# Nanobody variants against a GIY-YIG domain-containing protein

The target was a GIY-YIG domain-containing protein from Selenomonadaceae.

Target sequence (possibly one domain of the protein): MNYAYLLACADDSLYAGWTNDLRRRLAAHNDGTGSKYTRARRPVKFVYAEAFSTKEEAQKREYEIKKMRRSERLSLVRAGERRADMAALLSHINTEDAEQRRILNDGKESHADGRRVQ

Starting nanobody sequence: EVQLVESGGGVVQPGGSLRLSCAASGFTISDNIMFWYRQAAGIERELIARITKRGNPAYVDSVKGRFTISRDNSENTMYLQMNSLRAEDTGLYYCAKLEIGPGYSSIRLIWGQGTLVTVSS

Backbone model:
Amino acid sequence: MNYAYLLACADDSLYAGWTNDLRRRLAAHNDGTGSKYTRARRPVKFVYAEAFSTKEEAQKREYEIKKMRRSERLSLVRAGERRADMAALLSHINTEDAEQRRILNDGKESHADGRRVQ
Amino acid sequence: EVQLVESGGGVVQPGGSLRLSCAASGFTISDNIMFWYRQAAGIERELIARITKRGNPAYVDSVKGRFTISRDNSENTMYLQMNSLRAEDTGLYYCAKLEIGPGYSSIRLIWGQGTLVTVSS
Repeated sequence: MNYAYLLACADDSLYAGWTNDLRRRLAAHNDGTGSKYTRARRPVKFVYAEAFSTKEEAQKREYEIKKMRRSERLSLVRAGERRADMAALLSHINTEDAEQRRILNDGKESHADGRRVQ
Repeated sequence: EVQLVESGGGVVQPGGSLRLSCAASGFTISDNIMFWYRQAAGIERELIARITKRGNPAYVDSVKGRFTISRDNSENTMYLQMNSLRAEDTGLYYCAKLEIGPGYSSIRLIWGQGTLVTVSS
């Protein structure tokens, strides 16, 4: 399955992309390997996605979304809230990614603090 | 058997308040991300709020500052406190649980029966 998507970035901008794996793509953006644009604006989260059977369709849709003004992109976000299973899936993926980043940060803080010697 | 039962709906004046309940059975509510949806006549159900396993809430813009999601783990129950109600908040309110199969092989919402909220002007 292929997706055209929107991310909300930390500066409230909306980034358009496509992927064949929503979980892996979100992790890449928040790890800083997803794009130059989103690396500077982390953390990011999915606010819209649209599914397609081919990557060519998803890429075409991404191109259309990139030509949209911000107000049009926001209209997609609001419409996506009415697609119940996609909205729940994106919320789940966002929550899973944020929890994984919290666990990693807690480990780094504990390690940097020196409380775990071994 | 997994079940969700909503209650607390009713008729209220604009500006009024209601508290909805979602009683869960067959699973532990705090082990799951839980959702509130609503459905106005003639349109699809829309996500309005969720609460994470850690208890962190999130809301769509149209209800932020007016609605509060919460839970009581000892009662295995989720709540939606609705304040400053408006005519456009009228609809059926559902709680939902997301079930995901191995490797995202299946994705399904499990719904309650819904509770009706009517905000009459």

All structures and binding effects described here were predicted by computation rather than measured.

(1) The first candidate carried I33D in CDR1 of the binder (numbering is sequential along each chain), and its predicted binding was reduced. I33 had rested against target H92 and T95, whereas the aspartate variant could not be placed reliably on the target. A short, charged side chain was probably a poor substitute for that nonpolar contact. The starting design remained the parent sequence.

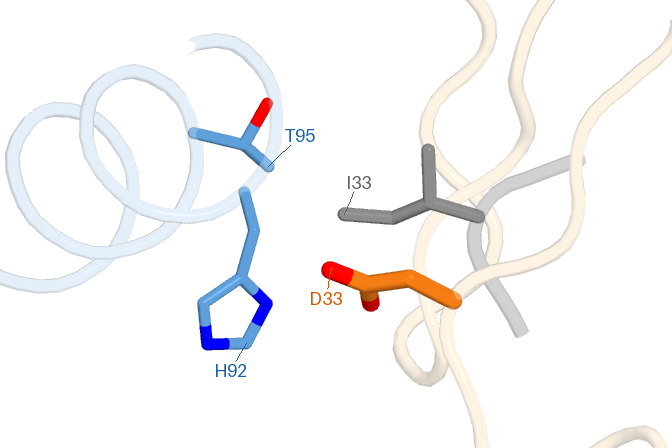
I33D is shown with the old side chain in gray, the new one in orange, and target H92 and T95 in blue. Throughout, dashed lines are the polar contacts of just the one model drawn; only those that persist from model to model count as bonds in the text.

(2) R54D in CDR2 was combined with L98W, I100Y and L109W in CDR3, and the modelled interaction became much weaker. In the parent sequence, binder L98, I100 and L109 together covered target A84, A88 and H92, while binder R54 lay against the like-charged target R102. No dependable binding mode emerged for the candidate. Three larger aromatic side chains may have crowded the helical surface, outweighing any relief of charge repulsion, but their effects could not be separated.

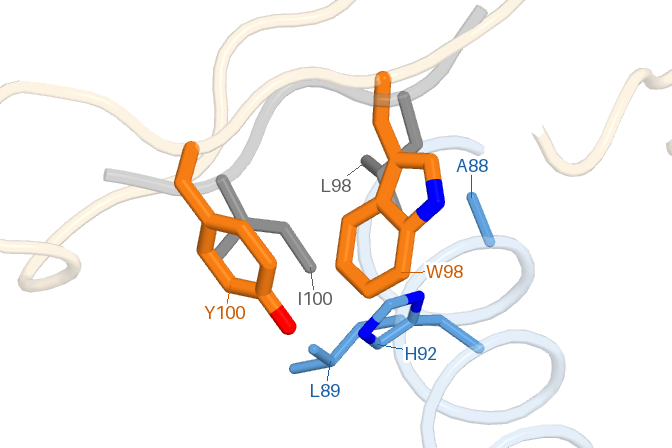
I100Y and L98W are overlaid on the parent sequence's pose, with target A88, L89 and H92.

(3) A candidate with T52I and R54K in CDR2 and I100L and Y104A in CDR3 underperformed by a wide margin in silico. Binder T52 had contacted target T95, and binder I100 had contacted target H92. Binder Y104 had lain against target R23, L89 and H92 and hydrogen-bonded to H92 and E96. Losing that ring and hydroxyl was a plausible cause, although the changes came together and the new geometry was uncertain.

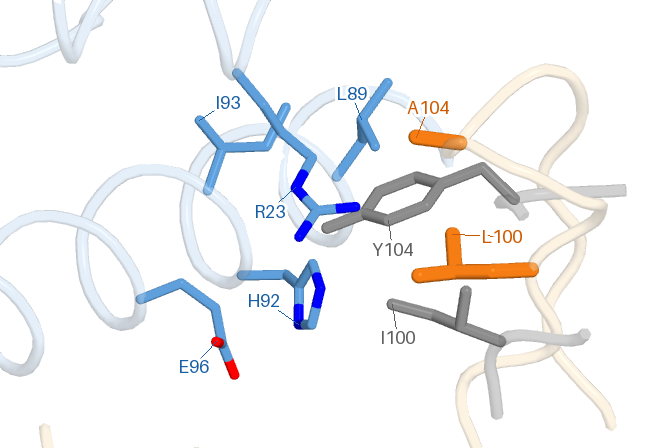
Y104A and I100L are shown with target R23, L89, H92, I93 and E96.

(4) With I107F in CDR3, predicted binding was improved. The isoleucine had reached only target L89, whereas the phenylalanine extended over D85 and M86 as well, suggesting that a broad ring filled this patch better. Elsewhere, binder L109 gained contact with target D85, and a backbone hydrogen bond between binder L47 and target E81 was lost. This candidate became the parent sequence.

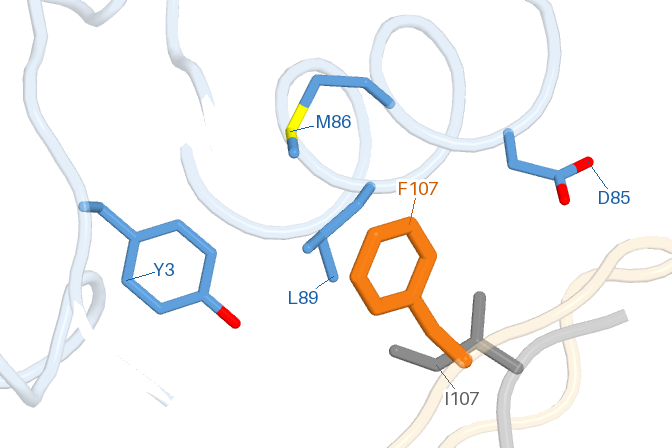
I107F is shown with target Y3, D85, M86 and L89.

(5) The CDR3 change R108K left predicted binding essentially unchanged. Arginine and lysine both only grazed target D85, as might be expected of a peripheral position that kept its charge. Binder F35 picked up contact with target S91 without evident benefit, and the change was not kept.

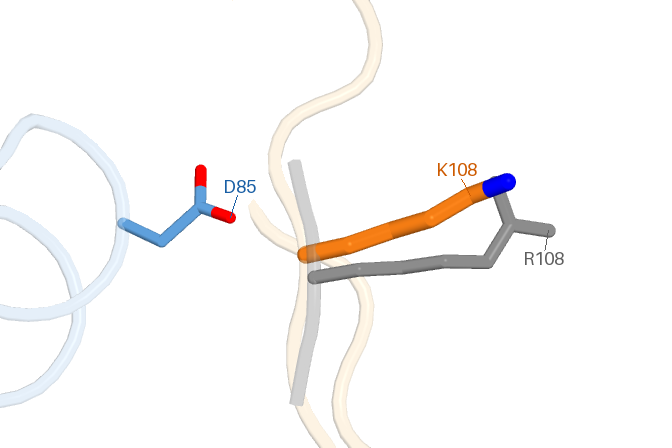
R108K is shown beside target D85.

(6) F35Y in CDR1, together with Y104G, F107I and R108I in CDR3, was computed to be strongly unfavorable. Binder F35 had sat against target A88, and binder Y104 and F107 had covered much of the target from D85 to E96. The candidate had no well-defined placement. Removing both CDR3 rings probably stripped away much of that packing, and glycine may have loosened the loop, but no single change could be blamed.

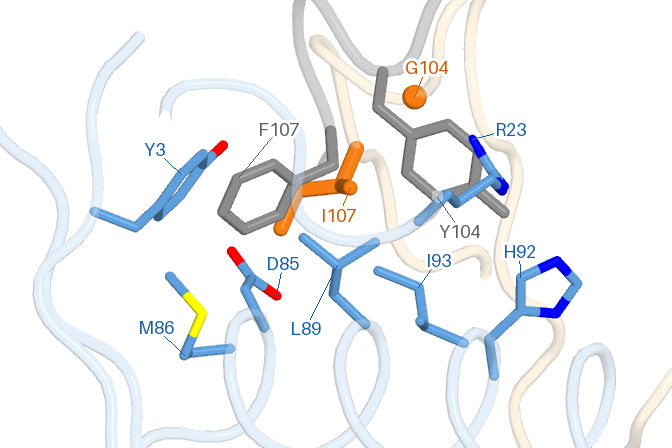
Y104G and F107I are shown with target Y3, R23, D85, M86, L89, H92 and I93.

(7) F107P weakened the modelled interaction. Proline retained contact with target L89 but gave up D85 and M86, leaving the same limited reach as the original isoleucine. Lost coverage was the simplest explanation, although proline might also have constrained the CDR3 backbone.

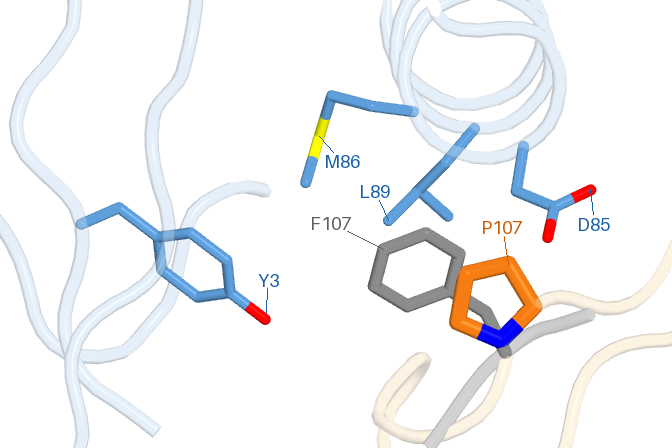
F107P is shown with target Y3, D85, M86 and L89.

(8) R54Q in CDR2 was computed to be roughly neutral. The arginine had placed its positive charge near target R102, and the uncharged glutamine merely brushed target E99. Removing the like-charge pairing was apparently not enough to matter, and the parent sequence was retained.

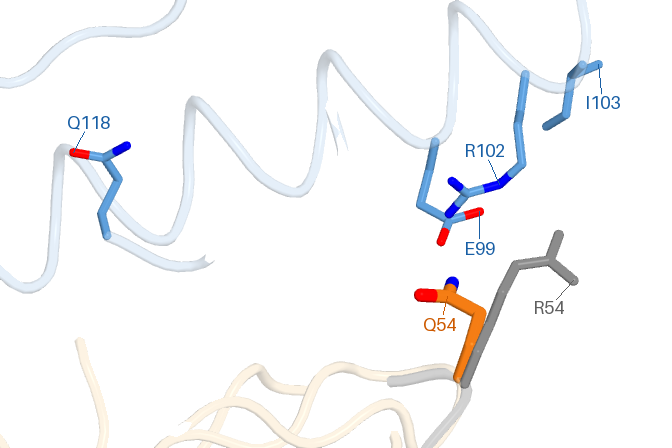
R54Q is shown with target E99, R102, I103 and Q118.

(9) The F107N candidate underperformed the parent sequence in silico. Where phenylalanine had covered target D85, M86 and L89, asparagine made only marginal contact with D85 and L89. A small polar amide seemed ill suited to the methionine and leucine of this patch. Elsewhere, binder F35 gained contact with target S91, and binder framework residue E46 met target R82 while approaching the like-charged target E81.

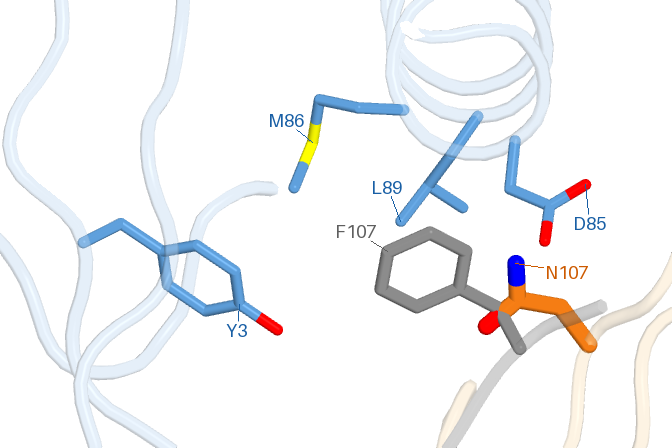
F107N is shown with target Y3, D85, M86 and L89.

(10) After F35S in CDR1, predicted binding was weaker. The phenylalanine had leaned on target A88, but serine made no lasting contact with the target, probably because it was too short. The hydrogen bond from binder framework residue Y37 to the backbone of target A84 also disappeared, so the ring may have helped seat its neighbor.

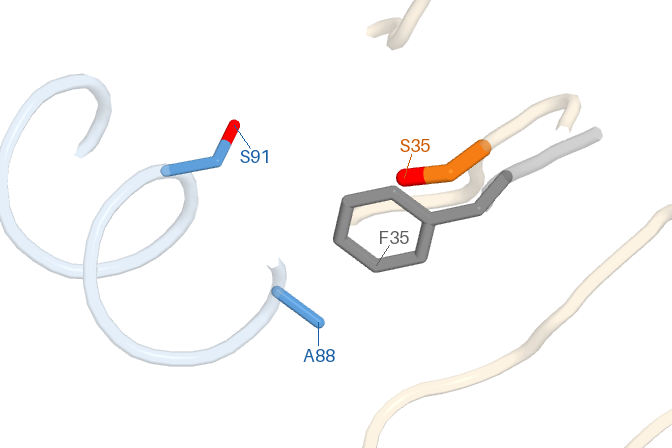
F35S is shown with target A88 and S91.

(11) Combining F35Y, P57A, F107I and L109A greatly reduced predicted binding. Binder P57 in CDR2 had made no stable target contact, whereas binder L109 had covered target A84, D85 and A88, next to the patch held by binder F107. The new complex could not be modelled with confidence. Shrinking both CDR3 side chains may have left this stretch poorly covered, although none of the changes was isolated.

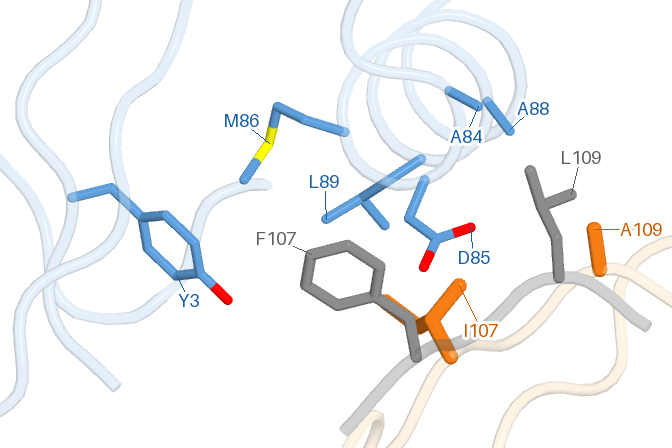
F107I and L109A are shown with target Y3, A84, D85, M86, A88 and L89.

(12) I100L in CDR3 strengthened the modelled interaction. Both isomers lay against target H92, so the contacts at this position did not explain the gain. Binder Y104 gained packing against target E96, which hinted that the different branching of leucine let the loop settle more closely. The change was carried forward into the parent sequence alongside F107.

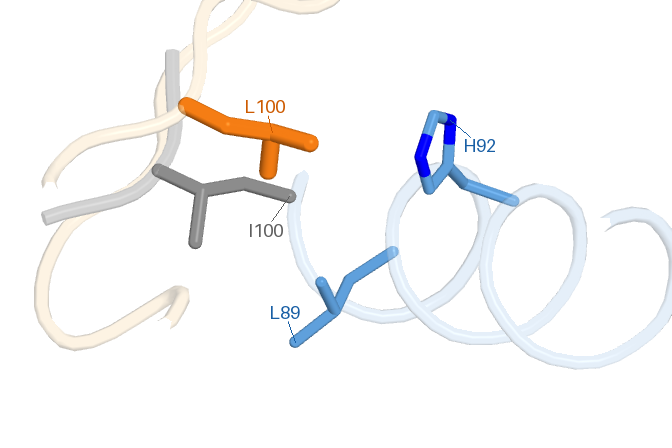
I100L is shown with target L89 and H92.

(13) With Y104R alone, predicted binding was much weaker. The tyrosine had nestled among target R23, L89, H92, I93 and E96, with hydrogen bonds to H92 and E96, and its replacement left no reliable bound arrangement. Arginine could in principle pair with target E96, but it would lack an aromatic ring for L89 and I93 and would bring positive charge toward R23. The site appeared to need tyrosine's mix of nonpolar surface and hydrogen bonding.

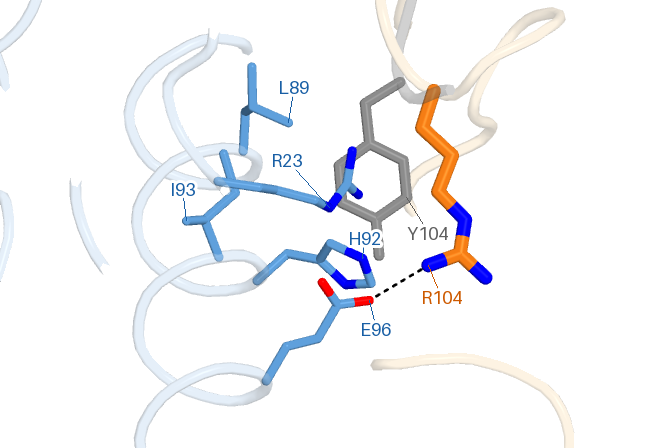
Y104R is shown with target R23, L89, H92, I93 and E96.

(14) The candidate bearing F35T, R50S, R54Y and Y104D underperformed severely in silico. Binder F35 had contacted target A88 and S91, while binder R50 in CDR2 had only skimmed target S91 and T95. The new contacts could not be assigned. Aspartate at binder position 104 would remove the ring and put a negative charge near target E96, and the smaller side chain at position 35 may have added to the loss.

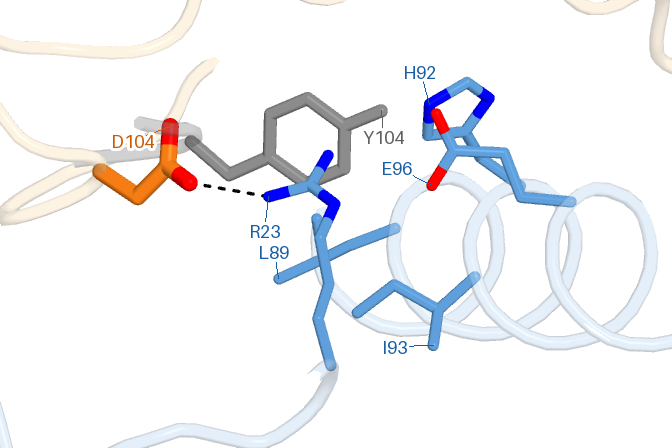
Y104D is shown with target R23, L89, H92, I93 and E96.

(15) F35L, T52D, Y104R and R108K together were computed to be highly unfavorable. The contacts of binder F35 with target A88 and S91, and of binder T52 with target T95, gave way to an uncertain complex. Y104R had produced a large loss by itself and could account for this one, while R108K alone had been neutral. The effects of F35L and T52D remained unknown.

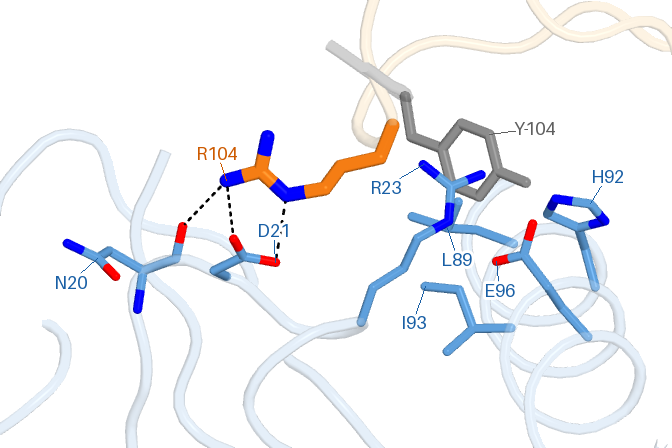
Y104R is shown with target N20, D21, R23, L89, H92, I93 and E96.

(16) When Y104G, S106P, F107I and R108L were introduced into CDR3, the modelled interaction became far weaker. Binder S106 and R108 had contributed little direct contact, whereas the rings at 104 and 107 had engaged the target on either side of its L89. As with candidate 6, removing both left no credible placement. Glycine and proline may also have altered the shape of the loop.

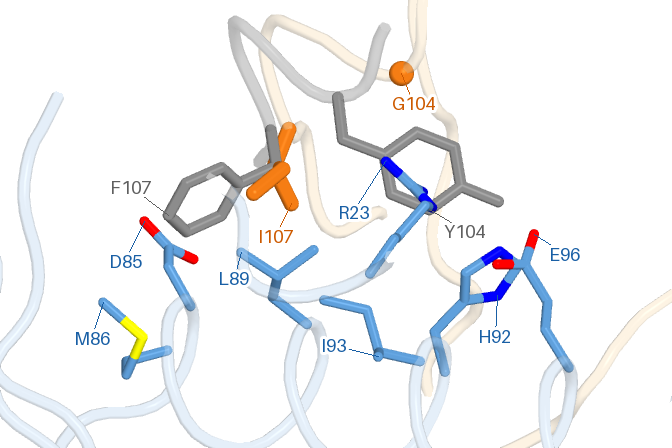
Y104G and F107I are shown with target R23, D85, M86, L89, H92, I93 and E96.

(17) A candidate combining F35Y, T52S, R54Y and F107Y greatly outperformed the parent sequence in silico. Binder Y35 kept the contacts with target A88 and S91 and added hydrogen bonds to the target backbone at A88 and H92. In CDR2, position 52 exchanged packing against target T95 for a hydrogen bond to target E99, and Y54 lay against E99 in place of an arginine near target R102. Binder N56 also hydrogen-bonded to E99 and binder R50 settled against T95, while binder L47 lost contact with target A87. Binder Y107 covered target D85, M86 and L89, as phenylalanine had. The gain plausibly came from new hydrogen bonds with the aromatic packing preserved, but no individual change could be credited. All four entered the parent sequence.

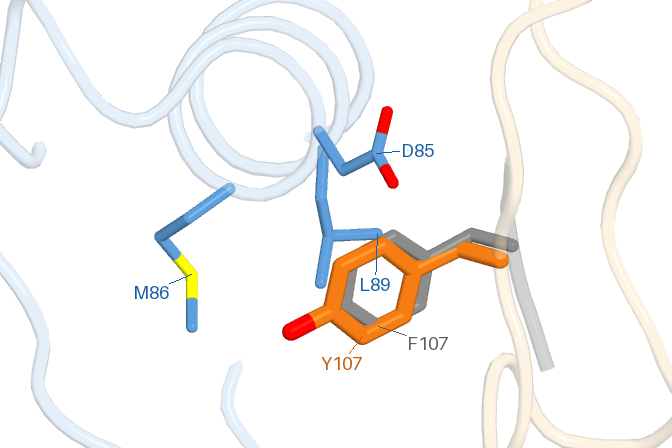
F107Y is shown with target D85, M86 and L89.

(18) Y107I, which restored the starting residue at that position, reduced predicted binding. Isoleucine contacted target D85 and L89 but no longer reached M86. Although binder L100 gained contact with target L89, binder Y104 lost its packing against target H92 and its hydrogen bonds to H92 and E96. A ring at 107 may therefore both cover M86 and help position Y104. The tyrosine was retained.

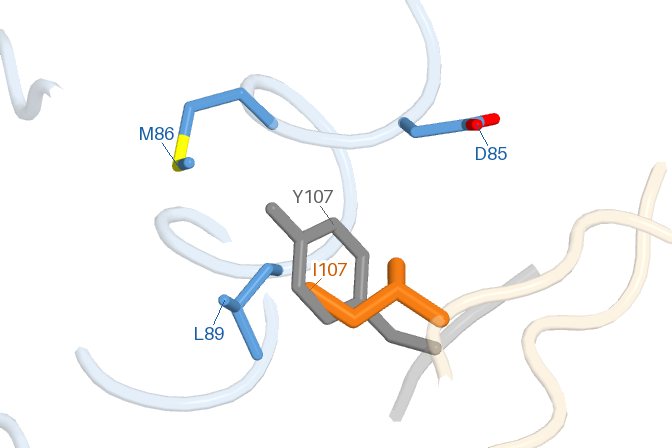
Y107I is shown with target D85, M86 and L89.

(19) With R50S, S52R and P57A in CDR2 and L109E in CDR3, predicted binding was far weaker. Binder R50 and S52 had hydrogen-bonded to target T95 and E99, respectively. Binder L109 had covered target A84, D85 and A88, with a backbone hydrogen bond to D85. No trustworthy complex was obtained. Glutamate beside D85 and two alanines would probably bring charge repulsion and poor packing, but disruption of the CDR2 hydrogen bonds could also have contributed.

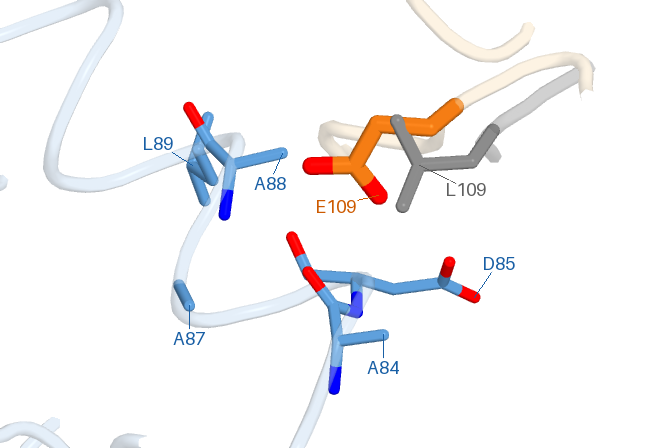
L109E is overlaid on the parent sequence's pose, with target A84, D85, A87, A88 and L89.

Candidate 17 was the best design overall, with a confidently modelled interface and much stronger predicted binding than the starting nanobody. It differed from the start by F35Y, T52S, R54Y, I100L and I107Y.

Final nanobody sequence: EVQLVESGGGVVQPGGSLRLSCAASGFTISDNIMYWYRQAAGIERELIARISKYGNPAYVDSVKGRFTISRDNSENTMYLQMNSLRAEDTGLYYCAKLELGPGYSSYRLIWGQGTLVTVSS

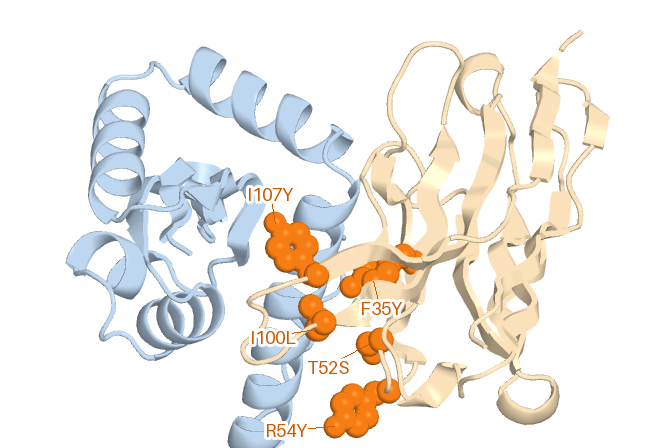
The final complex is shown with the target in pale blue, the binder in pale orange, and the side chains that differ from the start as orange spheres.

Taken together, the predictions favored a binder that covered the target's helical surface from R82 to E99 with aromatic and aliphatic side chains, supported by hydrogen bonds. The clearest preferences lay in CDR3: tyrosine at 104 for the site around target L89, H92 and E96, phenylalanine or tyrosine at 107 to reach target M86, and leucine over isoleucine at 100 against target H92. In CDR1, they favored a nonpolar isoleucine at 33 and an aromatic ring at 35. Binder Y35, S52, Y54 and Y107 were favorable as a set, with S52 and Y54 joining binder N56 around target E99. The binder's leucines at 98 and 109 appeared to suit the surface around target A88, although they were changed only in combinations. The predictions argued against replacing binder Y104, placing smaller nonaromatic residues at 107, shortening position 35 to serine or putting aspartate at 33 and, less certainly, against bulky rings at 98 and 109 or a negative charge at 109.